# Editing an antibody Fv against a Rhizobium DUF982 protein

## The starting design

The starting design is an antibody Fv that sits with its heavy-chain loops against a DUF982 domain-containing protein from an unclassified Rhizobium. Every structure and binding outcome here is computed, and none comes from experiment.

Target sequence: MPGTEWDAILIDRHGETYLIALPRGALHVLMSDWPTSEGGSYIAAMEACAGTEEGSVSYGEARAAFLLAAVEAGVYFEGER

Starting design: VH: QVQLVQSGAEVKKPGSSVKVSCKASGGSFSFLIFSWVRQAPGQGLEWMGWILPRRSITNYAQKFQGRVIITADESSNTAYMELNSLKSEDTAVYYCAKAAIDDGFIVLRGGELFFDIWGQGTMVTVSS VL: DIVLTQTPLSLPVSLGDQASISCRSSQSLLDSYGDNNLHWYLQKPGQSPKLLIYKASNRASGVPDRFSGSGSGTDFTLKISRVEAEDLGVYFCSQSSNYGPYTFGAGTKLELK

This is the structural model for those sequences.
């Protein structure tokens, strides 16, 4: 599958619903409204989402890293994949 | 690239209802935000409301609260706007539009939307 | 509701002219992130609106660089450096504040002299 797309993700935080459409949006949420600021999956998600801006990480890789961070932090999400 | 195609023109009598469809292609329908905006002949644009299909979350302009119903059918990738108790002043072109998300995310309650893809419009004429 | 006042309502031009359109908001559109939630659309005759500028100064995809937006808070300007025939139509400003309904200006018709 091409790694050039980020299928949108819905997440729930503090009774709010976030619609996340791009890795830079995921990075913003990780930095500003995430249950933890430490841990391997959190750091990997931050690095992967930031890496898409430079072209060193595909959107698909960043999305997978973000979803793993959500699972490990207990953040509910919905997405088409 | 998302494309939006709307249903055809309608002529209605006062007191009736109209339901306009907006079929989307080329995107992740259930996770896009679709808005309805109308334009009376020779007049400006008026926002009516939006929907996020996945959770059927809607936001209606207060002016239309109680008269407009915005729905979506994920299986057909189609959004709908139904306007009830039609009056002659409801004569307008009705547009559907897709929201853009510049910062890559939005908090749905209180989001700041602007619309990058518009349907072709549907003329609804209400006359006695 | 936030009222957007556009001036002028009609702007006759010759091709090649500069054009300038003003939009004034009844309330500041500057949000806490430093973004001005003021957008510009062009509606050509018989067509649906098309996004030109978002958040005061950002050109939408495919919009020529002869279009520029500026301003902050309550006063905003759309400029066209050299008007072409394809630029004729009605220009609307729009705001997307989270304080009420999204609203539009009344429009500025850019037309040939």
């Amino acid at each position: 599958m091409p790694g050039t797309e980020w299928d949108a993700i819905l997440i729930d935080r503090h009774g709010e619903t976030y619609l996340i459409a791009l890795p830079r949006g995921a990075l913003h949420v990780l930095m500003s409204d995430w249950p933890t600021s430490e841990g391997g999956s959190y750091i990997a998600a931050m690095e992967a989402c930031a890496g898409t801006e430079e072209g060193s990480v595909s959107y698909g890789e960043a999305r997978a890293a973000f979803l793993l961070a959500a699972v490990e932090a207990g953040v509910y999400f919905e997405g088409e994949r | 690239q998302v494309q939006l195609v709307q249903s055809g023109a309608e002529v209605k009598k006062p007191g009736s209802s109209v339901k306009v469809s907006c079929k989307a292609s080329g995107g992740s329908f259930s996770f896009l935000i679709f808005s309805w905006v109308r334009q009376a002949p020779g007049q400006g644009l008026e926002w009516m409301g939006w929907i996020l299909p996945r959770r059927s979350i809607t936001n209606y302009a207060q002016k239309f609260q109680g008269r407009v119903i915005i729905t979506a059918d994920e299986s057909s990738n189609t959004a709908y706007m139904e306007l009830n108790s039609l009056k002659s002043e409801d004569t307008a072109v009705y547009y559907c539009a897709k929201a853009a998300i510049d910062d890559g995310f939005i908090v749905l309650r209180g989001g700041e939307l602007f619309f990058d893809i518009w349907g072709q419009g549907t003329m609804v004429t209400v006359s006695s | 509701d936030i009222v957007l006042t556009q001036t002028p309502l009609s702007l006759p031009v010759s091709l090649g002219d500069q054009a300038s359109i003003s939009c004034r908001s009844s309330q500041s559109l500057l949000d806490s992130y430093g973004d001005n939630n003021l957008h510009w659309y062009l509606q050509k005759p018989g067509q649906s609106p098309k996004l030109l500028i978002y958040k005061a100064s950002n050109r939408a995809s495919g919009v020529p660089d002869r279009f520029s937006g500026s301003g902050s808070g309550t006063d905003f300007t759309l400029k066209i450096s050299r008007v072409e025939a394809e630029d004729l139509g009605v220009y609307f400003c729009s705001q997307s504040s989270n304080y009420g309904p999204y609203t539009f200006g009344a429009g500025t018709k850019l037309e040939l002299k």

HC and LC denote the binder's heavy and light chains, numbered sequentially rather than by an antibody scheme. The LC makes no steady target contact, and all edits fall in the HC.

CDR-H3 runs along a target strand, with HC Ile106 and HC Leu108 pairing backbone to backbone with target Leu19 and Thr17. HC Phe105 lies between that strand and a helix, against target Tyr18, Ile20, Gly25, His28 and Val29. From CDR-H1, HC Phe31 covers a patch around target Leu10. From CDR-H2, HC Arg54 and HC Arg55 form salt bridges with target Glu78, and HC Arg55 also reaches target Asp12.

Each round edits the incumbent, the best design so far, and is compared with it. Edits carry forward only when the variant ranks higher.

## Round 1: HC L108F

L108F, in CDR-H3, ranks lower than the starting design. HC Phe108 keeps the backbone hydrogen bond and packing with target Thr17 and also reaches target Leu19, while HC Ile33 loses its contact with that leucine. The larger ring may simply displace a neighbour from an occupied surface. The edit is dropped.

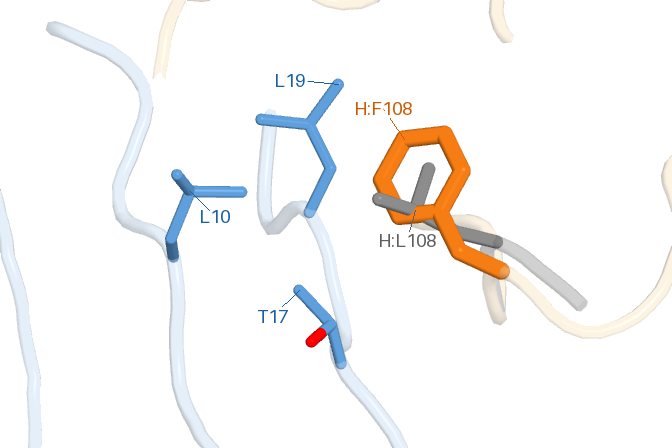
HC L108F, with the old side chain in gray, the new one in orange, and target Leu10, Thr17 and Leu19 in blue. Each close-up shows one of several predicted models, with close polar atoms joined by dashes; the discussion ignores those that don't recur across predictions.

## Round 2: HC S28H + F105S + V107Y

Together, S28H + F105S + V107Y rank lower. Of the surface the phenylalanine covered, HC Ser105 retains only target Gly25. HC Tyr107 keeps target Tyr18 but loses Glu16, and HC Ile101 leaves target Leu19. New packing, of HC His28 on target Glu80 and HC Ile57 on target Thr17, does not compensate. The missing ring is a likely cause, though no edit is isolated.

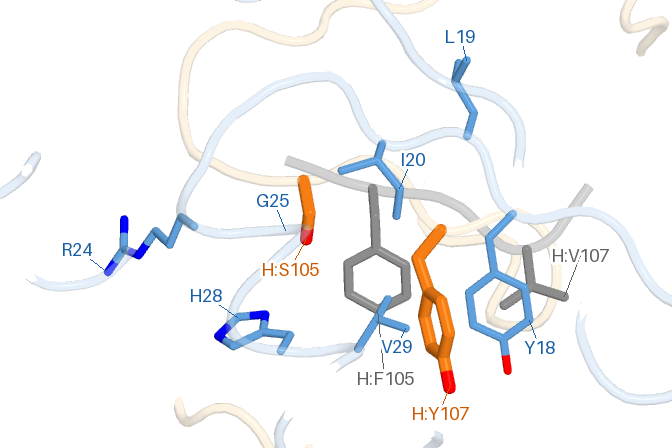
HC F105S + V107Y beside target Tyr18, Ile20, Gly25, His28 and Val29.

## Round 3: HC F31Y + R54K + L108I

The variant F31Y + R54K + L108I ranks about level with the incumbent, which stays. HC Tyr31 preserves the ring's packing and adds a hydrogen bond to the backbone of target Gly79. HC Lys54 rests against target Leu10 and Glu78 but lacks the arginine's salt bridge, while HC Ile108 meets target Thr17 as leucine did. A gain and a loss may cancel, or each may matter little.

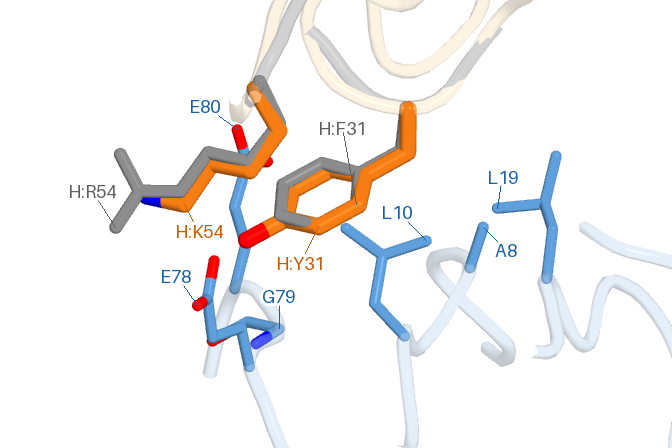
HC F31Y + R54K with target Leu10, Glu78, Gly79 and Glu80.

## Round 4: HC F31Y

On its own, F31Y leaves the ranking essentially unchanged and is not kept. HC Tyr31 again hydrogen-bonds to the backbone of target Gly79, this time losing contact with target Leu19. Either aromatic ring seems to suit this patch. A hydroxyl gives up water partners to form an interface bond, which may be why the extra bond brings no advantage.

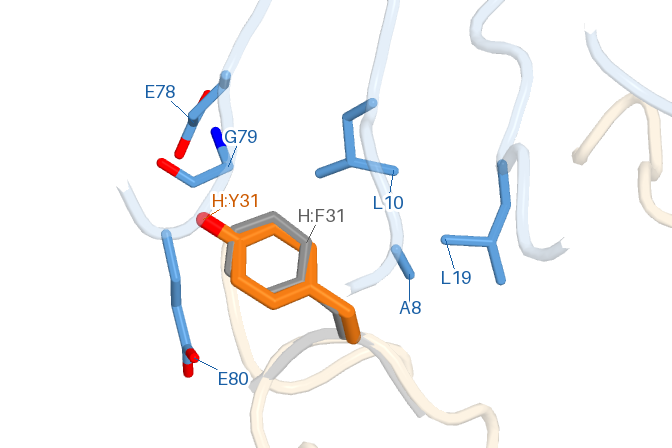
HC F31Y among target Ala8, Leu10, Leu19 and Gly79.

## Round 5: HC I33V + L52K + F105N

With I33V + L52K + F105N, the design ranks far lower. It cannot be placed reliably on the target, so its contacts are unknown. In the incumbent, HC Ile33 touches target Leu19, HC Leu52 touches target Leu10, and HC Phe105 fills the space between strand and helix. Putting a charge and a polar amide at such nonpolar contacts plausibly costs a great deal, but the blame cannot be divided.

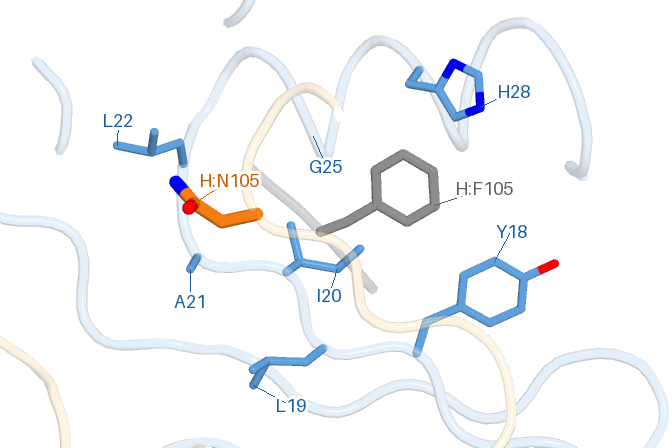
HC F105N near target Tyr18, Ile20, Gly25 and His28.

## Round 6: HC R55L

The single edit R55L ranks far lower, and no dependable pose emerges. In the incumbent, HC Arg55 bridges the carboxylates of target Asp12 and Glu78, hydrogen-bonds to target Thr17 and lies against target Leu10. Leucine could supply packing but neither the charge nor the side-chain hydrogen bond. Since nothing else is edited, this arginine appears to be an anchor of the modelled interface.

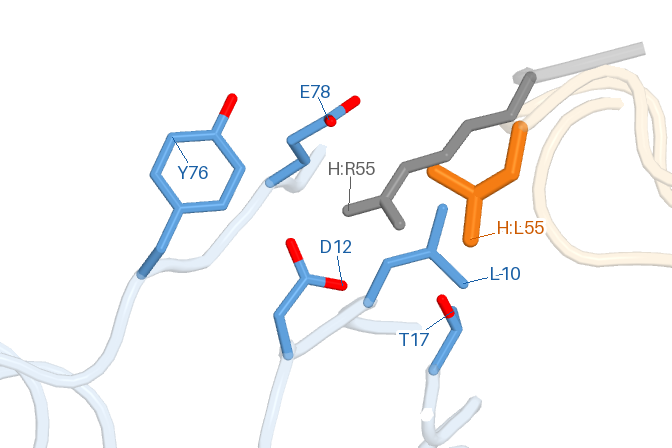
HC R55L laid onto the incumbent's pose, with target Leu10, Asp12, Thr17 and Glu78.

## Round 7: HC F31L + L52T + G104R

F31L + L52T + G104R ranks below the incumbent. HC Leu31 loses target Leu19, Glu78 and Glu80, and HC Thr52 no longer holds target Leu10. In CDR-H3, HC Arg104 gives up the glycine's backbone bonds to target Ala21 and Leu22 and only grazes the surface.

The loop seems to shift. HC Phe105 loses target Ile20 and Gly25, HC Ile101 trades target Leu19 for Leu22, and HC Asp103 settles against target Arg24. Glycine may permit a close approach that arginine hinders, although every edited site loses contacts.

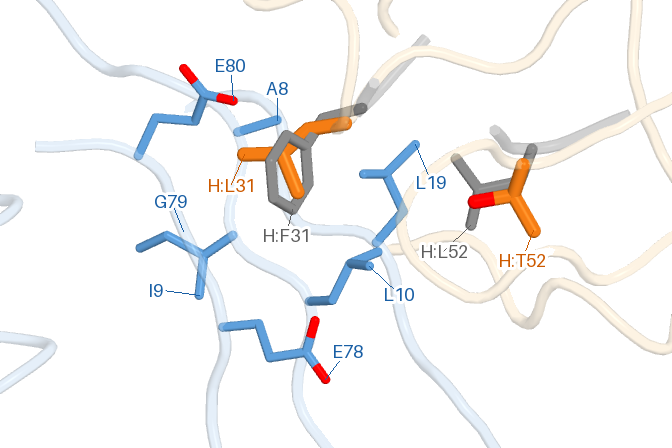
HC F31L + L52T facing target Ala8, Leu10, Leu19 and Glu78.

## Round 8: HC I33V

I33V ranks about the same as the incumbent and is not carried forward. One carbon smaller, HC Val33 only brushes target Leu19, where isoleucine packed. This CDR-H1 contact looks dispensable, which suggests that the collapse in round 5 came from the other edits or from the combination.

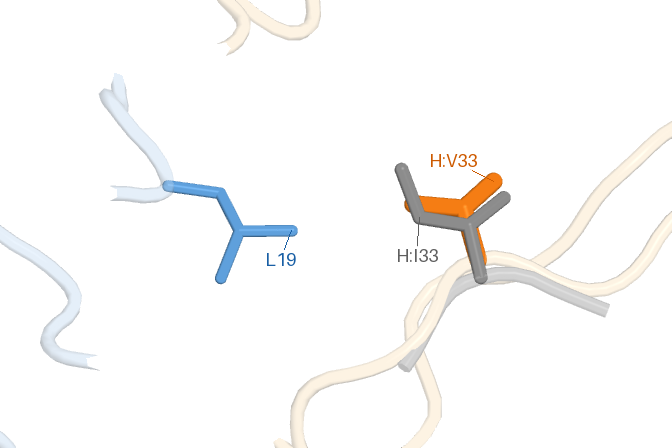
HC I33V next to target Leu19.

## Round 9: HC I33A + G104L + F105L

The combination I33A + G104L + F105L ranks lower. HC Leu104 takes over much of the phenylalanine's site, against target Tyr18, Ile20, His28 and Val29, while HC Leu105 pairs with the backbone of target Leu19. The loop appears to slip by one residue. The glycine's backbone bonds vanish, as does the packing of HC Val107 on target Glu16 and HC Leu108 on target Thr17. HC Asp103 gains target Arg24, but HC Ala33 has no stable partner. Refilling the hydrophobic site apparently does not repay these losses.

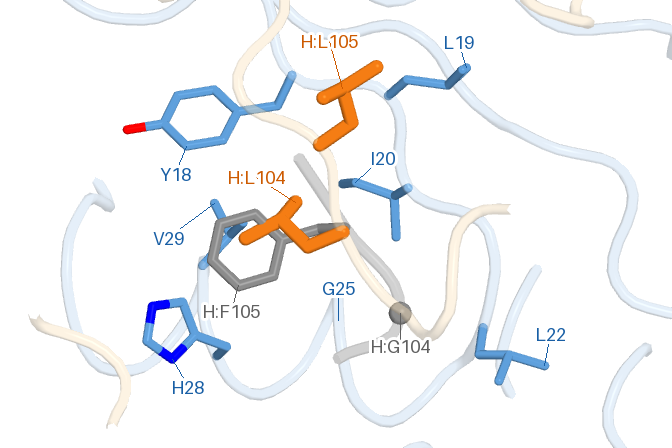
HC G104L + F105L with target Tyr18, Leu19, Ile20, His28 and Val29.

## Round 10: HC S28D + F31P + I33N

S28D + F31P + I33N, all in CDR-H1, ranks far lower and yields no trustworthy placement. Aspartate puts a negative charge where HC Ser28 hydrogen-bonded to target Glu80. Proline removes the broad ring of HC Phe31 and constrains the backbone, and asparagine makes the contact with target Leu19 polar. Any of these could contribute.

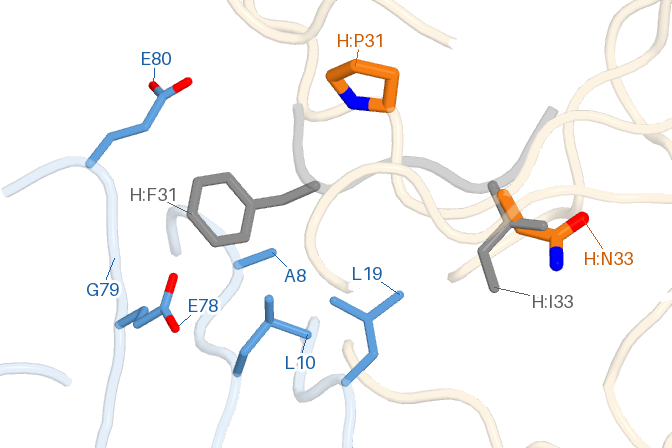
HC F31P + I33N superposed on the incumbent's pose, near target Leu10, Leu19 and Glu80.

## Round 11: HC G110T

G110T ranks far higher and becomes the incumbent. Neither glycine nor threonine at this CDR-H3 position touches the target steadily in this comparison, so direct contacts do not explain the gain. One possibility is that the beta-branched threonine restricts a flexible loop to shapes that suit the target strand.

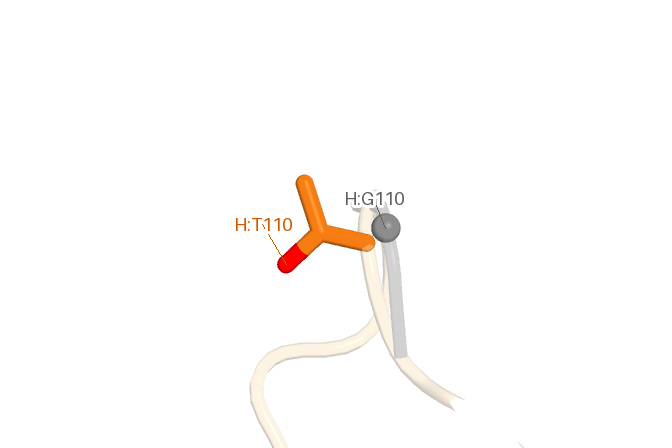
HC G110T, with no target residue near enough to be drawn.

## Round 12: HC F31L + D103S + R109N

Against the incumbent now carrying G110T, F31L + D103S + R109N ranks lower. HC Leu31 contacts target Ala8, Leu10 and Leu19 but abandons the stretch from Glu78 to Glu80, and HC Ser28 loses its bond to target Glu80. HC Arg109 forms a salt bridge with target Glu16 in the incumbent, whereas HC Asn109 only skims that region. HC Ser103 remains as peripheral as the aspartate. Losing the ring or the salt bridge could account for the drop.

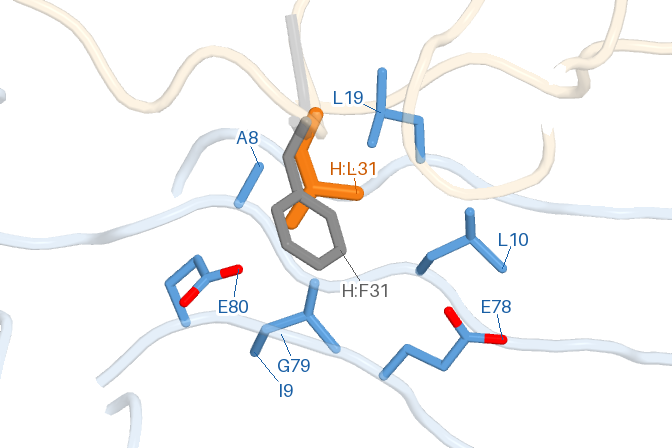
HC F31L alongside target Ala8, Leu10, Leu19 and Glu78 to Glu80.

## Round 13: HC S28D + I101V + F105R

For S28D + I101V + F105R, the result is a lower rank. HC Arg105 still reaches target Gly25 and His28 but loses the hydrophobic Tyr18, Ile20 and Val29, a surface probably ill suited to a charged group. HC Asp28 makes no bond to target Glu80, consistent with repulsion, and HC Val101 keeps target Ala21 but not Leu19. Nearby, HC Phe31 swaps target Glu80 for Ala8, and HC Val107 leaves target Glu16.

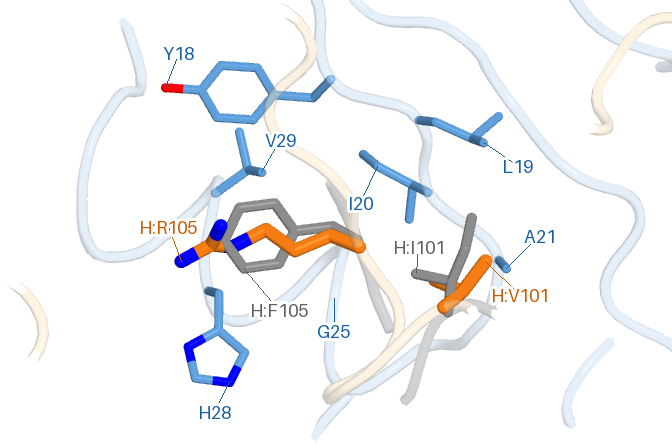
HC I101V + F105R with target Tyr18, Leu19, Ala21, Gly25 and His28.

## Round 14: HC F105Y + I106L + V107R

F105Y + I106L + V107R ranks higher, and all three edits join G110T in the incumbent. HC Tyr105 keeps the phenylalanine's packing and adds a hydrogen bond to target His28. HC Leu106 holds the backbone pairing with target Leu19, though it loses the packing there. HC Arg107 lies on target Glu16 and Tyr18, bringing positive charge near an acid.

Target Glu16 gains hydrogen bonds to the backbones of HC Leu108 and HC Arg109 while losing its salt bridge with the latter, and HC Arg54 stops packing against target Glu78. Keeping the ring while adding hydrogen bonds may explain the gain, but the credit belongs to the set.

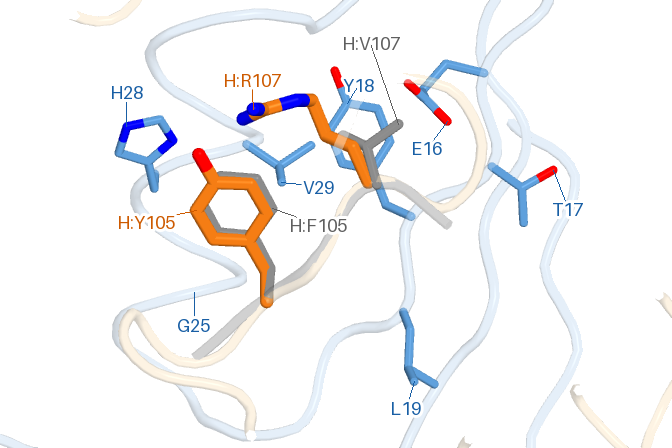
HC F105Y + V107R beside target Glu16, Tyr18, Gly25, His28 and Val29.

## Round 15: HC R55F + G104Q + L108I

The design with R55F + G104Q + L108I ranks far lower, and its position on the target is uncertain. Phenylalanine cannot replace the salt bridges of HC Arg55 to target Asp12 and Glu78, and glutamine may disturb the close backbone approach of HC Gly104. L108I was tolerated among the edits of round 3. Round 6 makes the lost arginine the leading suspect.

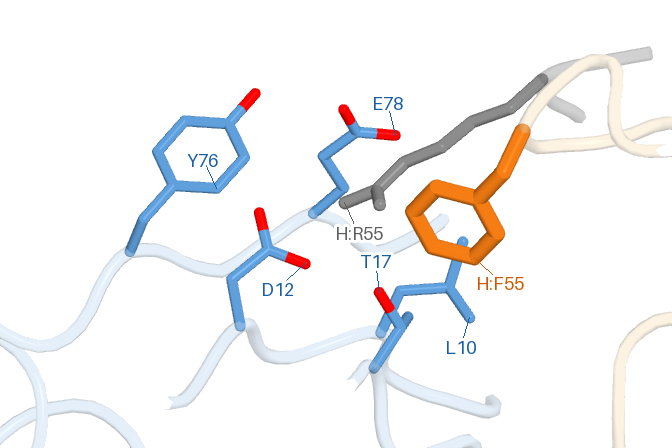
HC R55F placed on the incumbent's pose, with target Leu10, Asp12, Thr17 and Glu78.

## Round 16: HC D102S

D102S roughly ties with the incumbent, so the aspartate stays. This CDR-H3 residue hydrogen-bonds to target Arg24 through its backbone, and serine does the same. The negative charge apparently adds little, despite the nearby arginine.

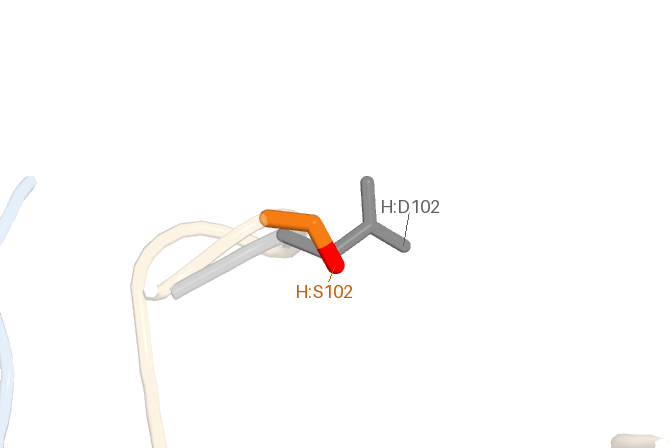
HC D102S, with no target residue within drawing distance.

## Round 17: HC D103G + L108V + R109M

D103G + L108V + R109M ranks higher and is carried forward. HC Val108 preserves the bonds to target Glu16 and Thr17. HC Met109 keeps its backbone bond to target Glu16 and adds packing there, while HC Gly103 only brushes target Arg24 and Gly25, as the aspartate did.

Elsewhere, HC Arg54 gains packing on target Glu78, HC Arg55 on target Leu10, and HC Leu106 on target Leu19, which HC Ile33 releases. The interface may be seating more snugly overall, with no single edit shown to be responsible.

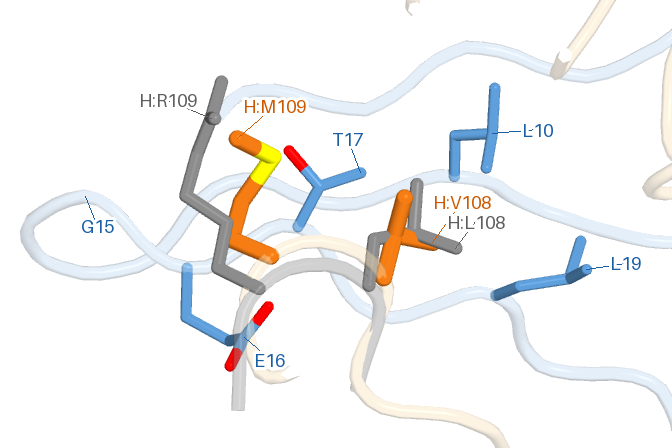
HC L108V + R109M along target Gly15, Glu16, Thr17 and Leu19.

## The final design

The best design comes from round 17 and carries HC D103G + F105Y + I106L + V107R + L108V + R109M + G110T, all in CDR-H3. It ranks far higher than the start, and its interface is predicted with confidence. In this model, HC Thr110 does reach the target, hydrogen-bonding to Glu16 through both backbone and side chain.

Final sequence: VH: QVQLVQSGAEVKKPGSSVKVSCKASGGSFSFLIFSWVRQAPGQGLEWMGWILPRRSITNYAQKFQGRVIITADESSNTAYMELNSLKSEDTAVYYCAKAAIDGGYLRVMTGELFFDIWGQGTMVTVSS VL: DIVLTQTPLSLPVSLGDQASISCRSSQSLLDSYGDNNLHWYLQKPGQSPKLLIYKASNRASGVPDRFSGSGSGTDFTLKISRVEAEDLGVYFCSQSSNYGPYTFGAGTKLELK

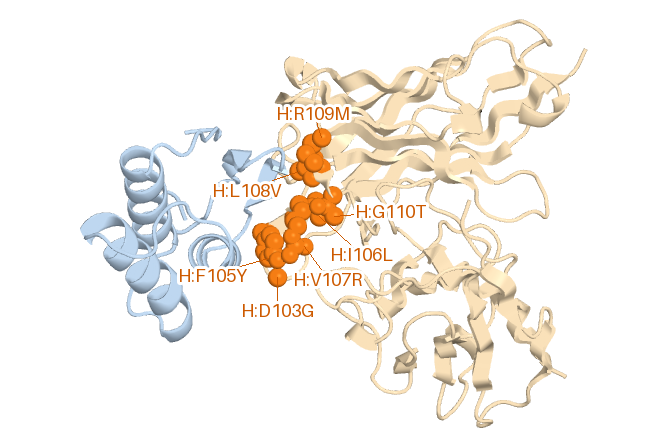
The whole final complex, with the target in pale blue, the binder in pale orange, and side chains that differ from the start as orange spheres.

## What this target wants from a binder

The predictions favor arginine at HC 55, between target Asp12 and Glu78, and an aromatic ring at HC 105, between the strand and the helix, where tyrosine can also bond to target His28. They favor another ring at HC 31, over target Leu10 and the loop from Glu78 to Glu80, with phenylalanine and tyrosine about equal. The case for the arginine includes a single edit, whereas the rings were removed only in combinations.

They also favor a CDR-H3 that keeps its backbone paired with the target: glycine at HC 104 against target Ala21 and Leu22, and aliphatic residues at HC 106 and HC 108 along target Leu19 and Thr17. Threonine at HC 110 gives the only large gain, for uncertain reasons. Arginine at HC 107 and methionine at HC 109 fit around target Glu16, though neither is tested alone. Valine at HC 33 and serine at HC 102 make little difference.

The predictions disfavor a hydrophobic residue at HC 55, phenylalanine at HC 108, and combinations that remove either aromatic ring, enlarge HC Gly104 or place an acid at HC 28 beside target Glu80.